Scientist: How does an antibody grip a surface crowded with charged side chains, with only scattered hydrophobic footholds? That is the problem at this site on Veg protein.

The target sequence is: MARNALLDIKRSLDGHIGERILLKANGGRRKTVERSGILEETYPSVFVVKLDDDQLFERVSYSYADILTETVELTVCRENEHIRITFVQQ

The starting antibody Fv is: VH: QVQLVESGGGVVQPGRSLRLSCASSGFTVSDYGMHWVRQPPGKGLEWVAFIQAKTGRQYYSDSVKGRFTISRDNSKNTVYLQMNSLRAEDTALYYCARESWSGGKLVGFAYWGQGTLVTVSS VL: EIVLTQSPSSLSASVQDRVTITCRASQVVSIWLAWFQQKPGKAPKLLIYAINNLQSGVPSRFRGSGSGTDFTLTISSLQPEDFATYYCQQLYSLRPTFGGGTKVDIK

Co-folded model of the target and the binder:
């Protein structure tokens, strides 16, 4: 059950490799850290984002569990729409 | 309005080559995954090849790997299937199909062309 | 390669019959299963995606169900326009595959 959910999240992200994304990560005490960049790759356990900002870090990775638990919210950004990737249990 | 038009089919001898085209309109071809699916006369659907949206990564069925090449030309908004070393079992109607996504979920092959017939016989 | 086995391969039914078609995957495909309808001389038409979501314009008499490896397409009251061949497709792999098809004929 939980394993299938993680694989489903990876499969959904596979279709968006190379697309521009917005990440909102929970920073504790209601603090949200926003990052934007390109979904660069989806590995078996983690996905990698190449960041836009001029910070020292070029890349960040997150687990698919971070999406499942909504610790990280991922939105695919296209010209006319933003598509939030969520996988809340059914 | 999304439209896919296949062309390039014909009758060829075994061992020869043929290139199919899928002329696309109503969308930017590099924004969506594009697939080739074939159907031998009187038989079922068989997936053939896939070119991934932005990245252009290519995937093939085992039956065509090493012989067929999917590609695209973004300036012509067209996807191609180069078919080399053709065999009698490659005889089929060849469709192109476009992926669709909704809310991060793959809807699947919502748009198809009319198909182009390839006949491989001596 | 993920093999999809449809059953039955063909069936005969009357208008207003309830029709059930099954699709079994050789391995788990989770929610990534679609159903298509194809009439002679026409391209396949997407009916259902992600197991149980109706594609736009598809009548509500079509219903998908199942989980994991075992999936079902149900037509609750068969209409004259529903005589066609039906295919399941898995999209779990980046190498999608189709079932062998189920032909639904008029009785």
């Amino acid at each position: 059950m939980a394993r299938n959910a993680l694989l489903d999240i990876k499969r959904s992200l596979d279709g968006h490799i190379g697309e521009r994304i917005l990440l909102k990560a929970n920073g504790g005490r209601r603090k949200t850290v926003e990052r934007s960049g390109i979904l660069e790759e989806t590995y078996p356990s983690v996905f990698v984002v190449k960041l836009d900002d001029d910070q020292l870090f070029e890349r960040v990775s997150y687990s698919y569990a971070d999406i499942l638990t909504e610790t990280v919210e991922l939105t695919v950004c296209r010209e006319n729409e933003h598509i939030r990737i969520t996988f809340v249990q059914q | 309005q999304v439209q896919l038009v296949e062309s390039g089919g014909g009758v060829v001898q075994p061992g020869r080559s043929l290139r199919l085209s899928c002329a696309s309109s109503g969308f930017t071809v590099s924004d969506y995954g594009m697939h080739w699916v074939r159907q031998p006369p009187g038989k079922g659907l068989e997936w053939v090849a896939f070119i991934q949206a932005k990245t252009g990564r290519q995937y093939y069925s085992d039956s065509v790997k090493g012989r067929f090449t999917i590609s695209r030309d973004n300036s012509k908004n067209t996807v191609y299937l180069q078919m080399n070393s053709l065999r009698a079992e490659d005889t089929a109607l060849y469709y192109c199909a476009r992926e669709s996504w909704s809310g991060g979920k793959l809807v699947g092959f919502a748009y198809w062309g009319q198909g182009t017939l390839v006949t491989v016989s001596s | 390669e993920i093999v999809l086995t449809q059953s039955p391969s063909s069936l005969s039914a009357s208008v207003q019959d309830r029709v059930t078609i099954t699709c079994r995957a050789s391995q788990v495909v989770s929610i990534w299963l679609a159903w298509f309808q194809q009439k002679p001389g026409k391209a396949p038409k997407l009916l259902i995606y992600a197991i149980n979501n109706l594609q736009s314009g598809v009548p509500s008499r079509f219903r998908g169900s199942g989980s994991g490896t075992d999936f079902t397409l149900t037509i609750s009251s068969l209409q004259p326009e529903d005589f066609a061949t039906y295919y399941c497709q898995q999209l779990y792999s980046l190498r999608p595959t189709f079932g062998g098809g189920t032909k639904v004929d008029i009785k």

Colleague: Every structure and binding outcome here is a computer prediction rather than a measurement. Numbering is sequential along each chain. Antibody residues are marked heavy or light, and the template is the best design so far.

Scientist: The first round is light L94G, where the leucine grazes target R11 and D14. Can this variant out-bind the start?

Colleague: No, it is predicted to fall short, with no reliable binding pose. Glycine may loosen the light CDR3 loop while removing its slight contact.

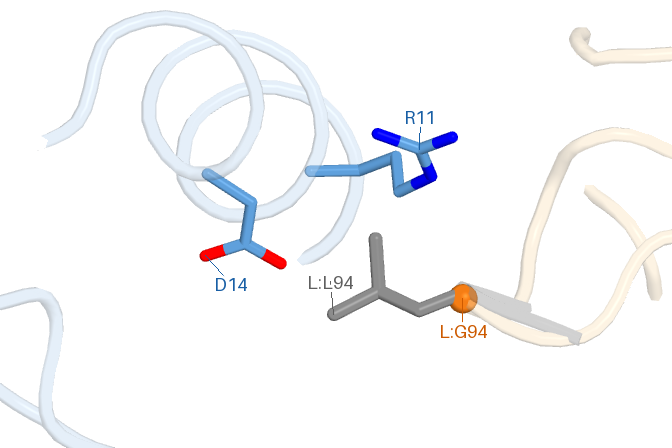
Light L94G is overlaid on the earlier pose near target R11 and D14, with the old side chain gray, the new orange and target residues blue. Only one of the repeated predictions is pictured each time, with dashes for its possible hydrogen bonds; a bond that most other predictions lack is treated as absent in the text.

Scientist: Next come heavy W101Y/light I31Y/light Y92F. Heavy W101 rests on target S12, G15 and H16, and light I31 on target D8. Light Y92 touches target L7 and hydrogen-bonds to R11 through its backbone. Describe the variant's binding.

Colleague: It is predicted to bind more tightly, and becomes the template. Heavy Y101 keeps only target H16, light Y31 adds target Q90, and light F92 retains its contacts without the hydroxyl. Heavy G104 loses a backbone bond to target S12. The reach of light Y31 may help, but no single swap can take the credit.

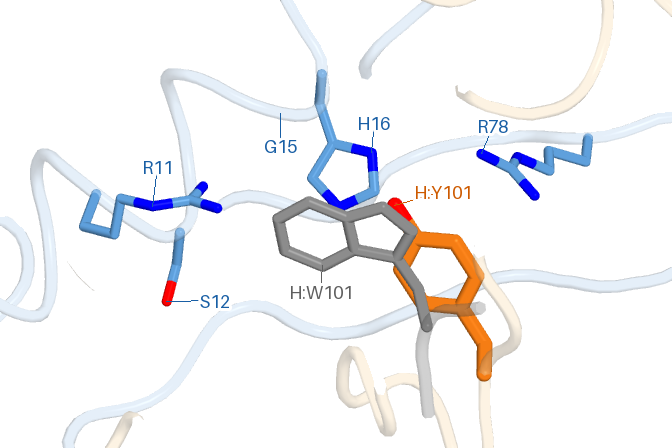
Heavy W101Y is shown with target R11, S12, G15, H16 and R78.

Scientist: The backbone of light L91 hydrogen-bonds to target R11. Following light L91K, how does binding compare?

Colleague: It is computed to be far worse, and the pose is uncertain. Lysine could offer the same backbone bond, but its positive charge probably sits badly near arginine.

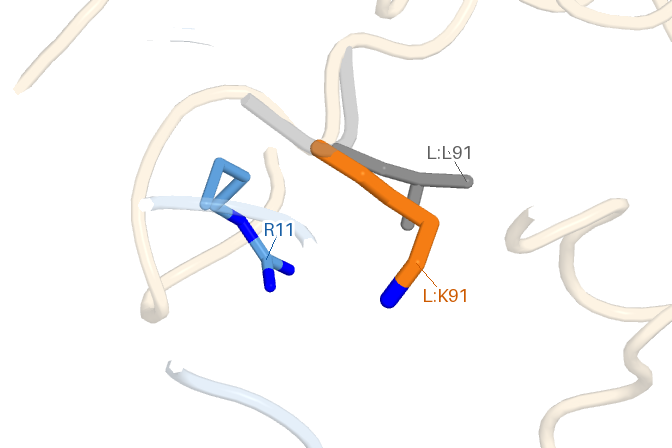
Light L91K is shown with target R11.

Scientist: Light Y31 touches target D8 and Q90. Light W32 hydrogen-bonds to target D8 and lies against R11 and S12, while light L91 bonds to target R11. Would binding be better or worse after light Y31I/W32F/L91Q?

Colleague: Much worse, by prediction, with no dependable pose. Phenylalanine lacks the ring NH that tryptophan can donate to aspartate, though either other swap could also be responsible.

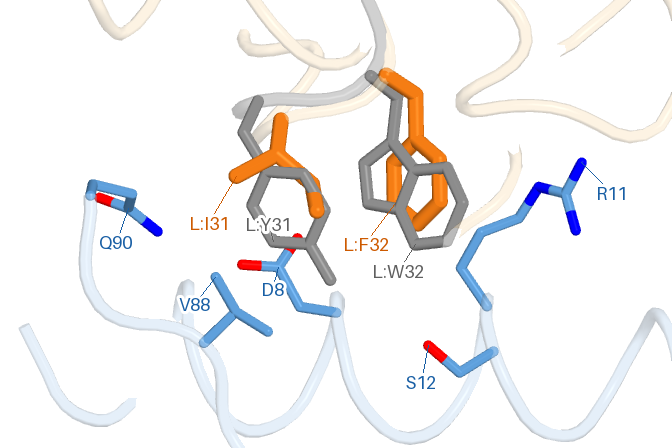
Light Y31I/W32F is overlaid on the earlier pose near target D8, R11, S12, V88 and Q90.

Scientist: Heavy Y101R/light Y31F changes the rings touching target H16 and target D8 and Q90, respectively. Can it out-bind the template?

Colleague: No, its predicted binding falls far short, and its placement is unclear. Arginine may be a poor substitute for a ring against histidine, but the lost light-chain hydroxyl could matter too.

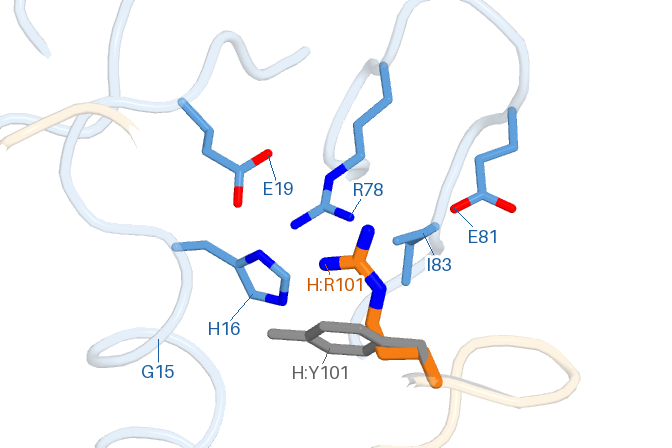
Heavy Y101R is overlaid on the earlier pose near target G15, H16, E19, R78, E81 and I83.

Scientist: Take light Y31W/F92L, where the tyrosine meets target D8 and Q90, and the phenylalanine target L7 and R11. Describe its binding against the template's.

Colleague: It is expected to bind more weakly. Light W31 keeps target D8 but loses Q90, light L92 preserves both contacts, and heavy G104 gains a backbone bond to target H16. Losing target Q90 is a plausible cause, as is the smaller leucine.

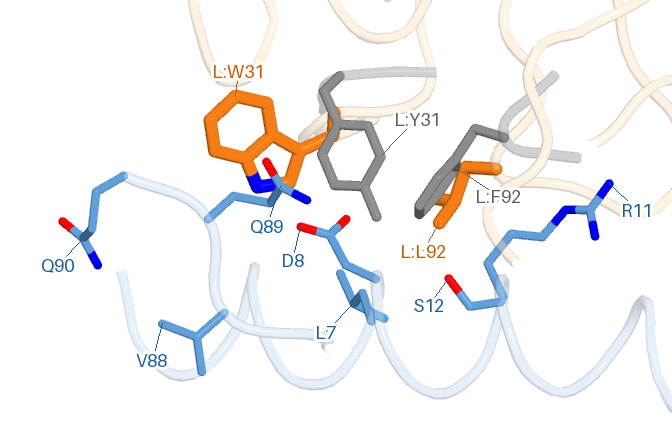
Light Y31W/F92L is shown with target L7, D8, R11, S12, V88, Q89 and Q90.

Scientist: Heavy K105 just brushes target V88, heavy L106 brushes target R11, and light Y31 lies against target D8 and Q90. Following heavy K105L/heavy L106Y/light Y31N, how does the binder compare?

Colleague: Its modelled binding is far worse, without a trustworthy pose. Asparagine may be too short to replace the ring, or the heavy swaps may distort their loop.

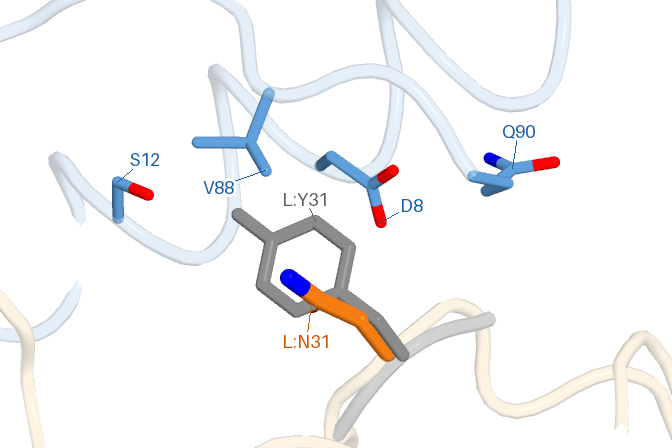
Light Y31N is overlaid on the earlier pose near target D8, S12, V88 and Q90.

Scientist: Light S93 makes only glancing contact with target R11. Better or worse after light S93G?

Colleague: Far worse, the prediction says, and the pose is unresolved. So small a contact doesn't explain that. Perhaps glycine unsettles the neighbouring backbone that holds target R11.

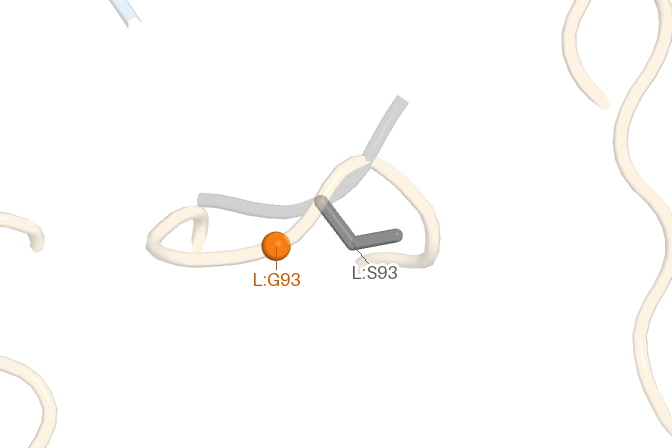
Light S93G is shown with no target residue close enough to draw.

Scientist: Heavy K54 touches target G18 and E19, heavy R57 touches target I17 and forms a salt bridge with E41, and heavy Y101 meets target H16. Can heavy K54V/R57V/Y101T out-bind the template?

Colleague: No, it is computed to fall far short, and no clear pose emerges. Removing positive charges beside glutamates probably hurts, though that cannot be separated from losing the ring.

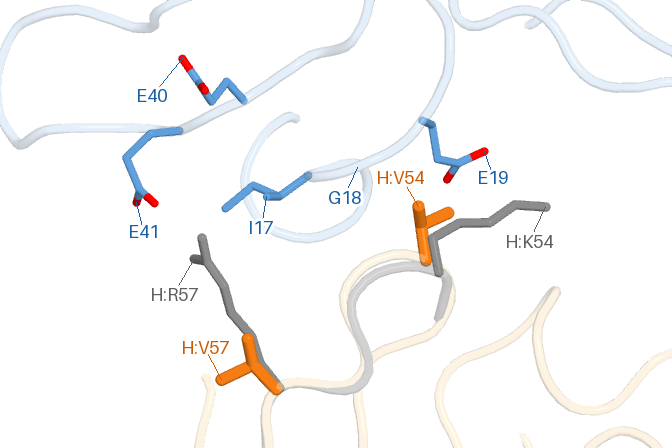
Heavy K54V/R57V is overlaid on the earlier pose near target I17, G18, E19, E40 and E41.

Scientist: Heavy R57N/light F92L replaces that same bridging arginine, plus the ring on target L7. How would you describe its binding?

Colleague: It is predicted to be weaker than the template's, with uncertain geometry. Short, neutral asparagine cannot form the salt bridge to target E41, a likely cost, although the leucine may contribute.

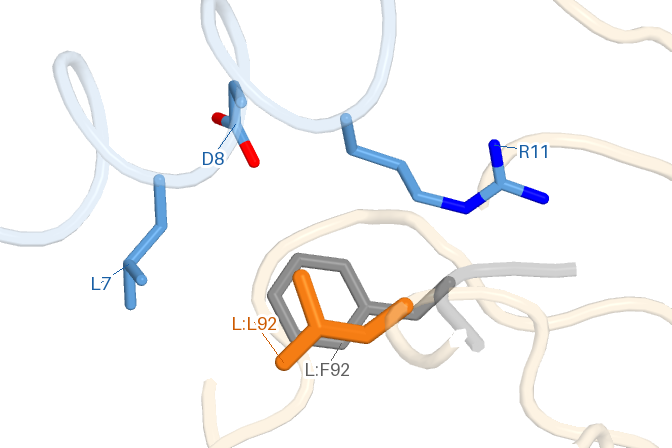
Light F92L is shown with target L7, D8 and R11.

Scientist: Light L91 and F92 both offer backbone bonds to target R11, and the ring touches target L7. Following light L91Q/F92L, how does binding compare?

Colleague: It is modelled as worse, and the new contacts cannot be assigned reliably. These side chains may help position the backbone, but neither swap is isolated.

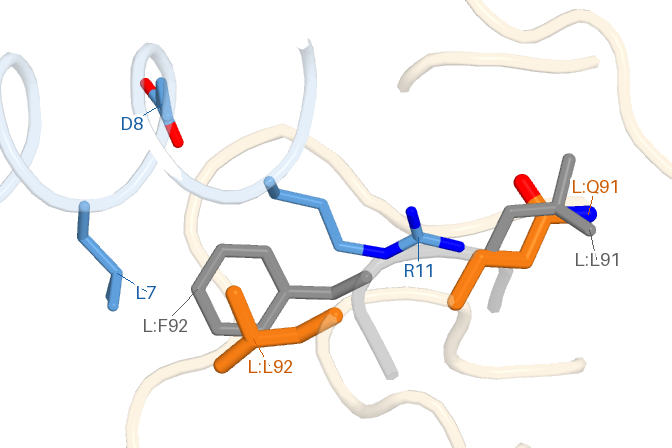
Light L91Q/F92L is shown with target L7, D8 and R11.

Scientist: Heavy T55 sits against target I17. Would the antibody bind better or worse after heavy T55G?

Colleague: Far better, by prediction, so this becomes the template. Heavy G55 only skims target I17 and G18, and heavy K54 loses target G18. However, heavy A53 now meets target E19, and heavy Y101 hydrogen-bonds to target H16. Glycine may let heavy CDR2 settle differently, outweighing a new approach of like charges between heavy D31 and target E79.

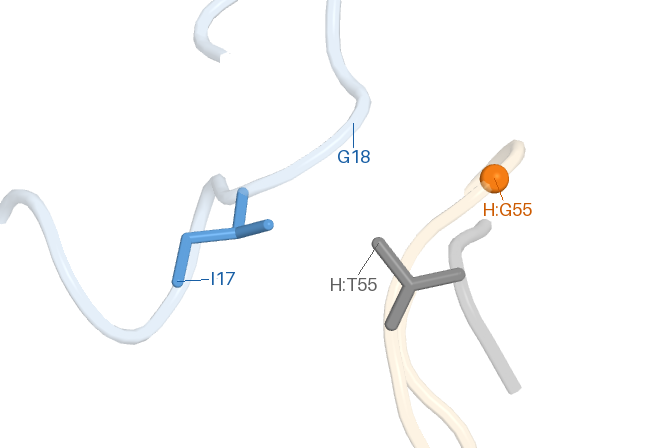
Heavy T55G is shown with target I17 and G18.

Scientist: Heavy Y32 hardly reaches target R78 and E81, and heavy G104 grazes target I83 and R84. Can heavy Y32K/G104P out-bind the new template?

Colleague: Yes, it is predicted to, and both swaps carry forward. Heavy K32 forms a salt bridge with target E81, despite the positive R78 nearby. Heavy P104 rests on target T86 and V88, and heavy D31 gains contact with target E79. Charge pairing, proline's nonpolar surface or a stiffer loop could each help.

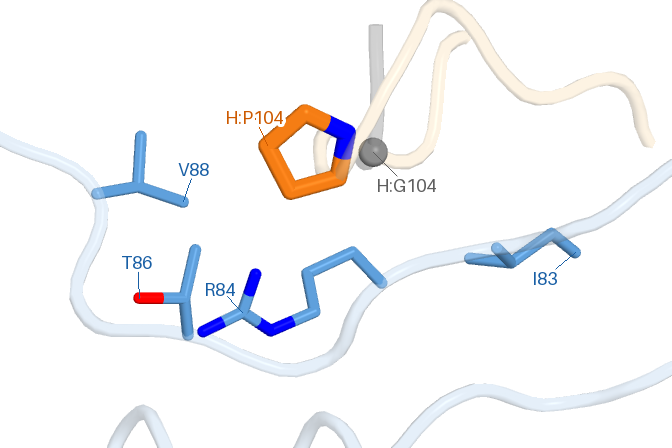
Heavy G104P is shown with target I83, R84, T86 and V88.

Scientist: Heavy Y101 now hydrogen-bonds to target H16 and lies against both H16 and I83. Following heavy Y101M, how does the binder compare?

Colleague: Its expected binding is far worse, with no settled pose. Methionine offers neither a flat ring nor a hydroxyl, suggesting that hydrophobicity alone is insufficient here.

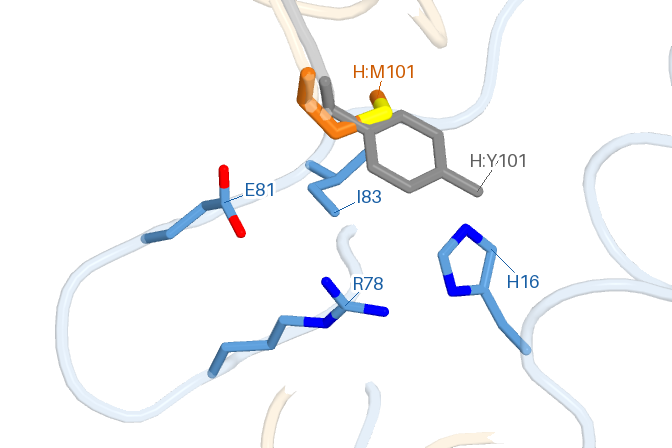
Heavy Y101M is overlaid on the earlier pose near target H16, R78, E81 and I83.

Scientist: Heavy Y101W restores the starting residue in place of that tyrosine on target H16 and I83. Better or worse?

Colleague: Much worse, as computed. Heavy W101 touches target S12 and H16, without the hydrogen bond or the I83 contact. Light W32 gains packing against target D8, but heavy T28 loses its bond to target E79, and heavy D31 its hold on target R78. The larger ring may shift heavy CDR1 away in this template.

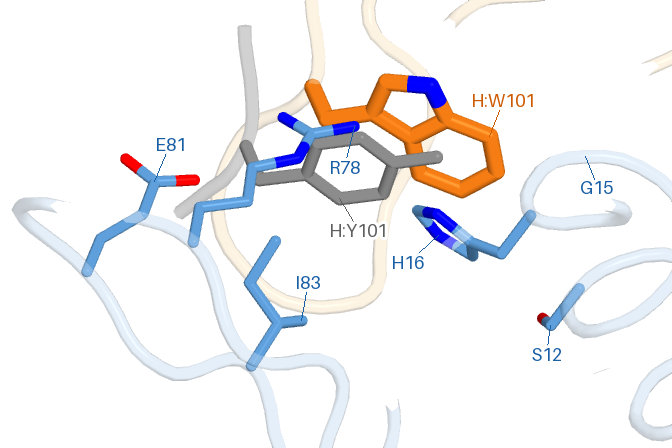
Heavy Y101W is shown with target S12, G15, H16, R78, E81 and I83.

Scientist: Which design comes out best overall?

Colleague: The one carrying heavy Y32K/T55G/W101Y/G104P and light I31Y/Y92F. It is predicted to bind far better than the start, with a confidently modelled interface.

Its sequence is: VH: QVQLVESGGGVVQPGRSLRLSCASSGFTVSDKGMHWVRQPPGKGLEWVAFIQAKGGRQYYSDSVKGRFTISRDNSKNTVYLQMNSLRAEDTALYYCARESYSGPKLVGFAYWGQGTLVTVSS VL: EIVLTQSPSSLSASVQDRVTITCRASQVVSYWLAWFQQKPGKAPKLLIYAINNLQSGVPSRFRGSGSGTDFTLTISSLQPEDFATYYCQQLFSLRPTFGGGTKVDIK

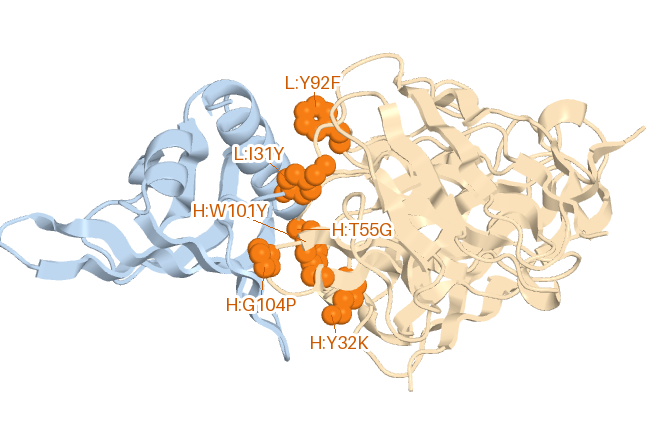
The final complex shows the target in pale blue, the binder in pale orange and side chains that differ from the start as orange spheres.

Scientist: So what does this target want from a binder?

Colleague: Along the target helix bearing D8 and R11, the predictions favor aromatic light Y31, W32 and F92, with backbone bonds from light L91 and F92 to that arginine. They favor tyrosine at heavy 101 for target H16 and I83, and tiny glycine at heavy 55, the only gain traced to one swap. The best model also pairs positive heavy R57 and K32 with target E41 and E81, and sets heavy P104 on target T86 and V88, though those positions change only in combinations.

The predictions argue against lysine at light 91, glycine at light 93 or 94, and methionine or tryptophan at heavy 101 in the final setting. Every combination that replaces light Y31, light F92 or heavy R57 also fares worse, so the predictions favor keeping them.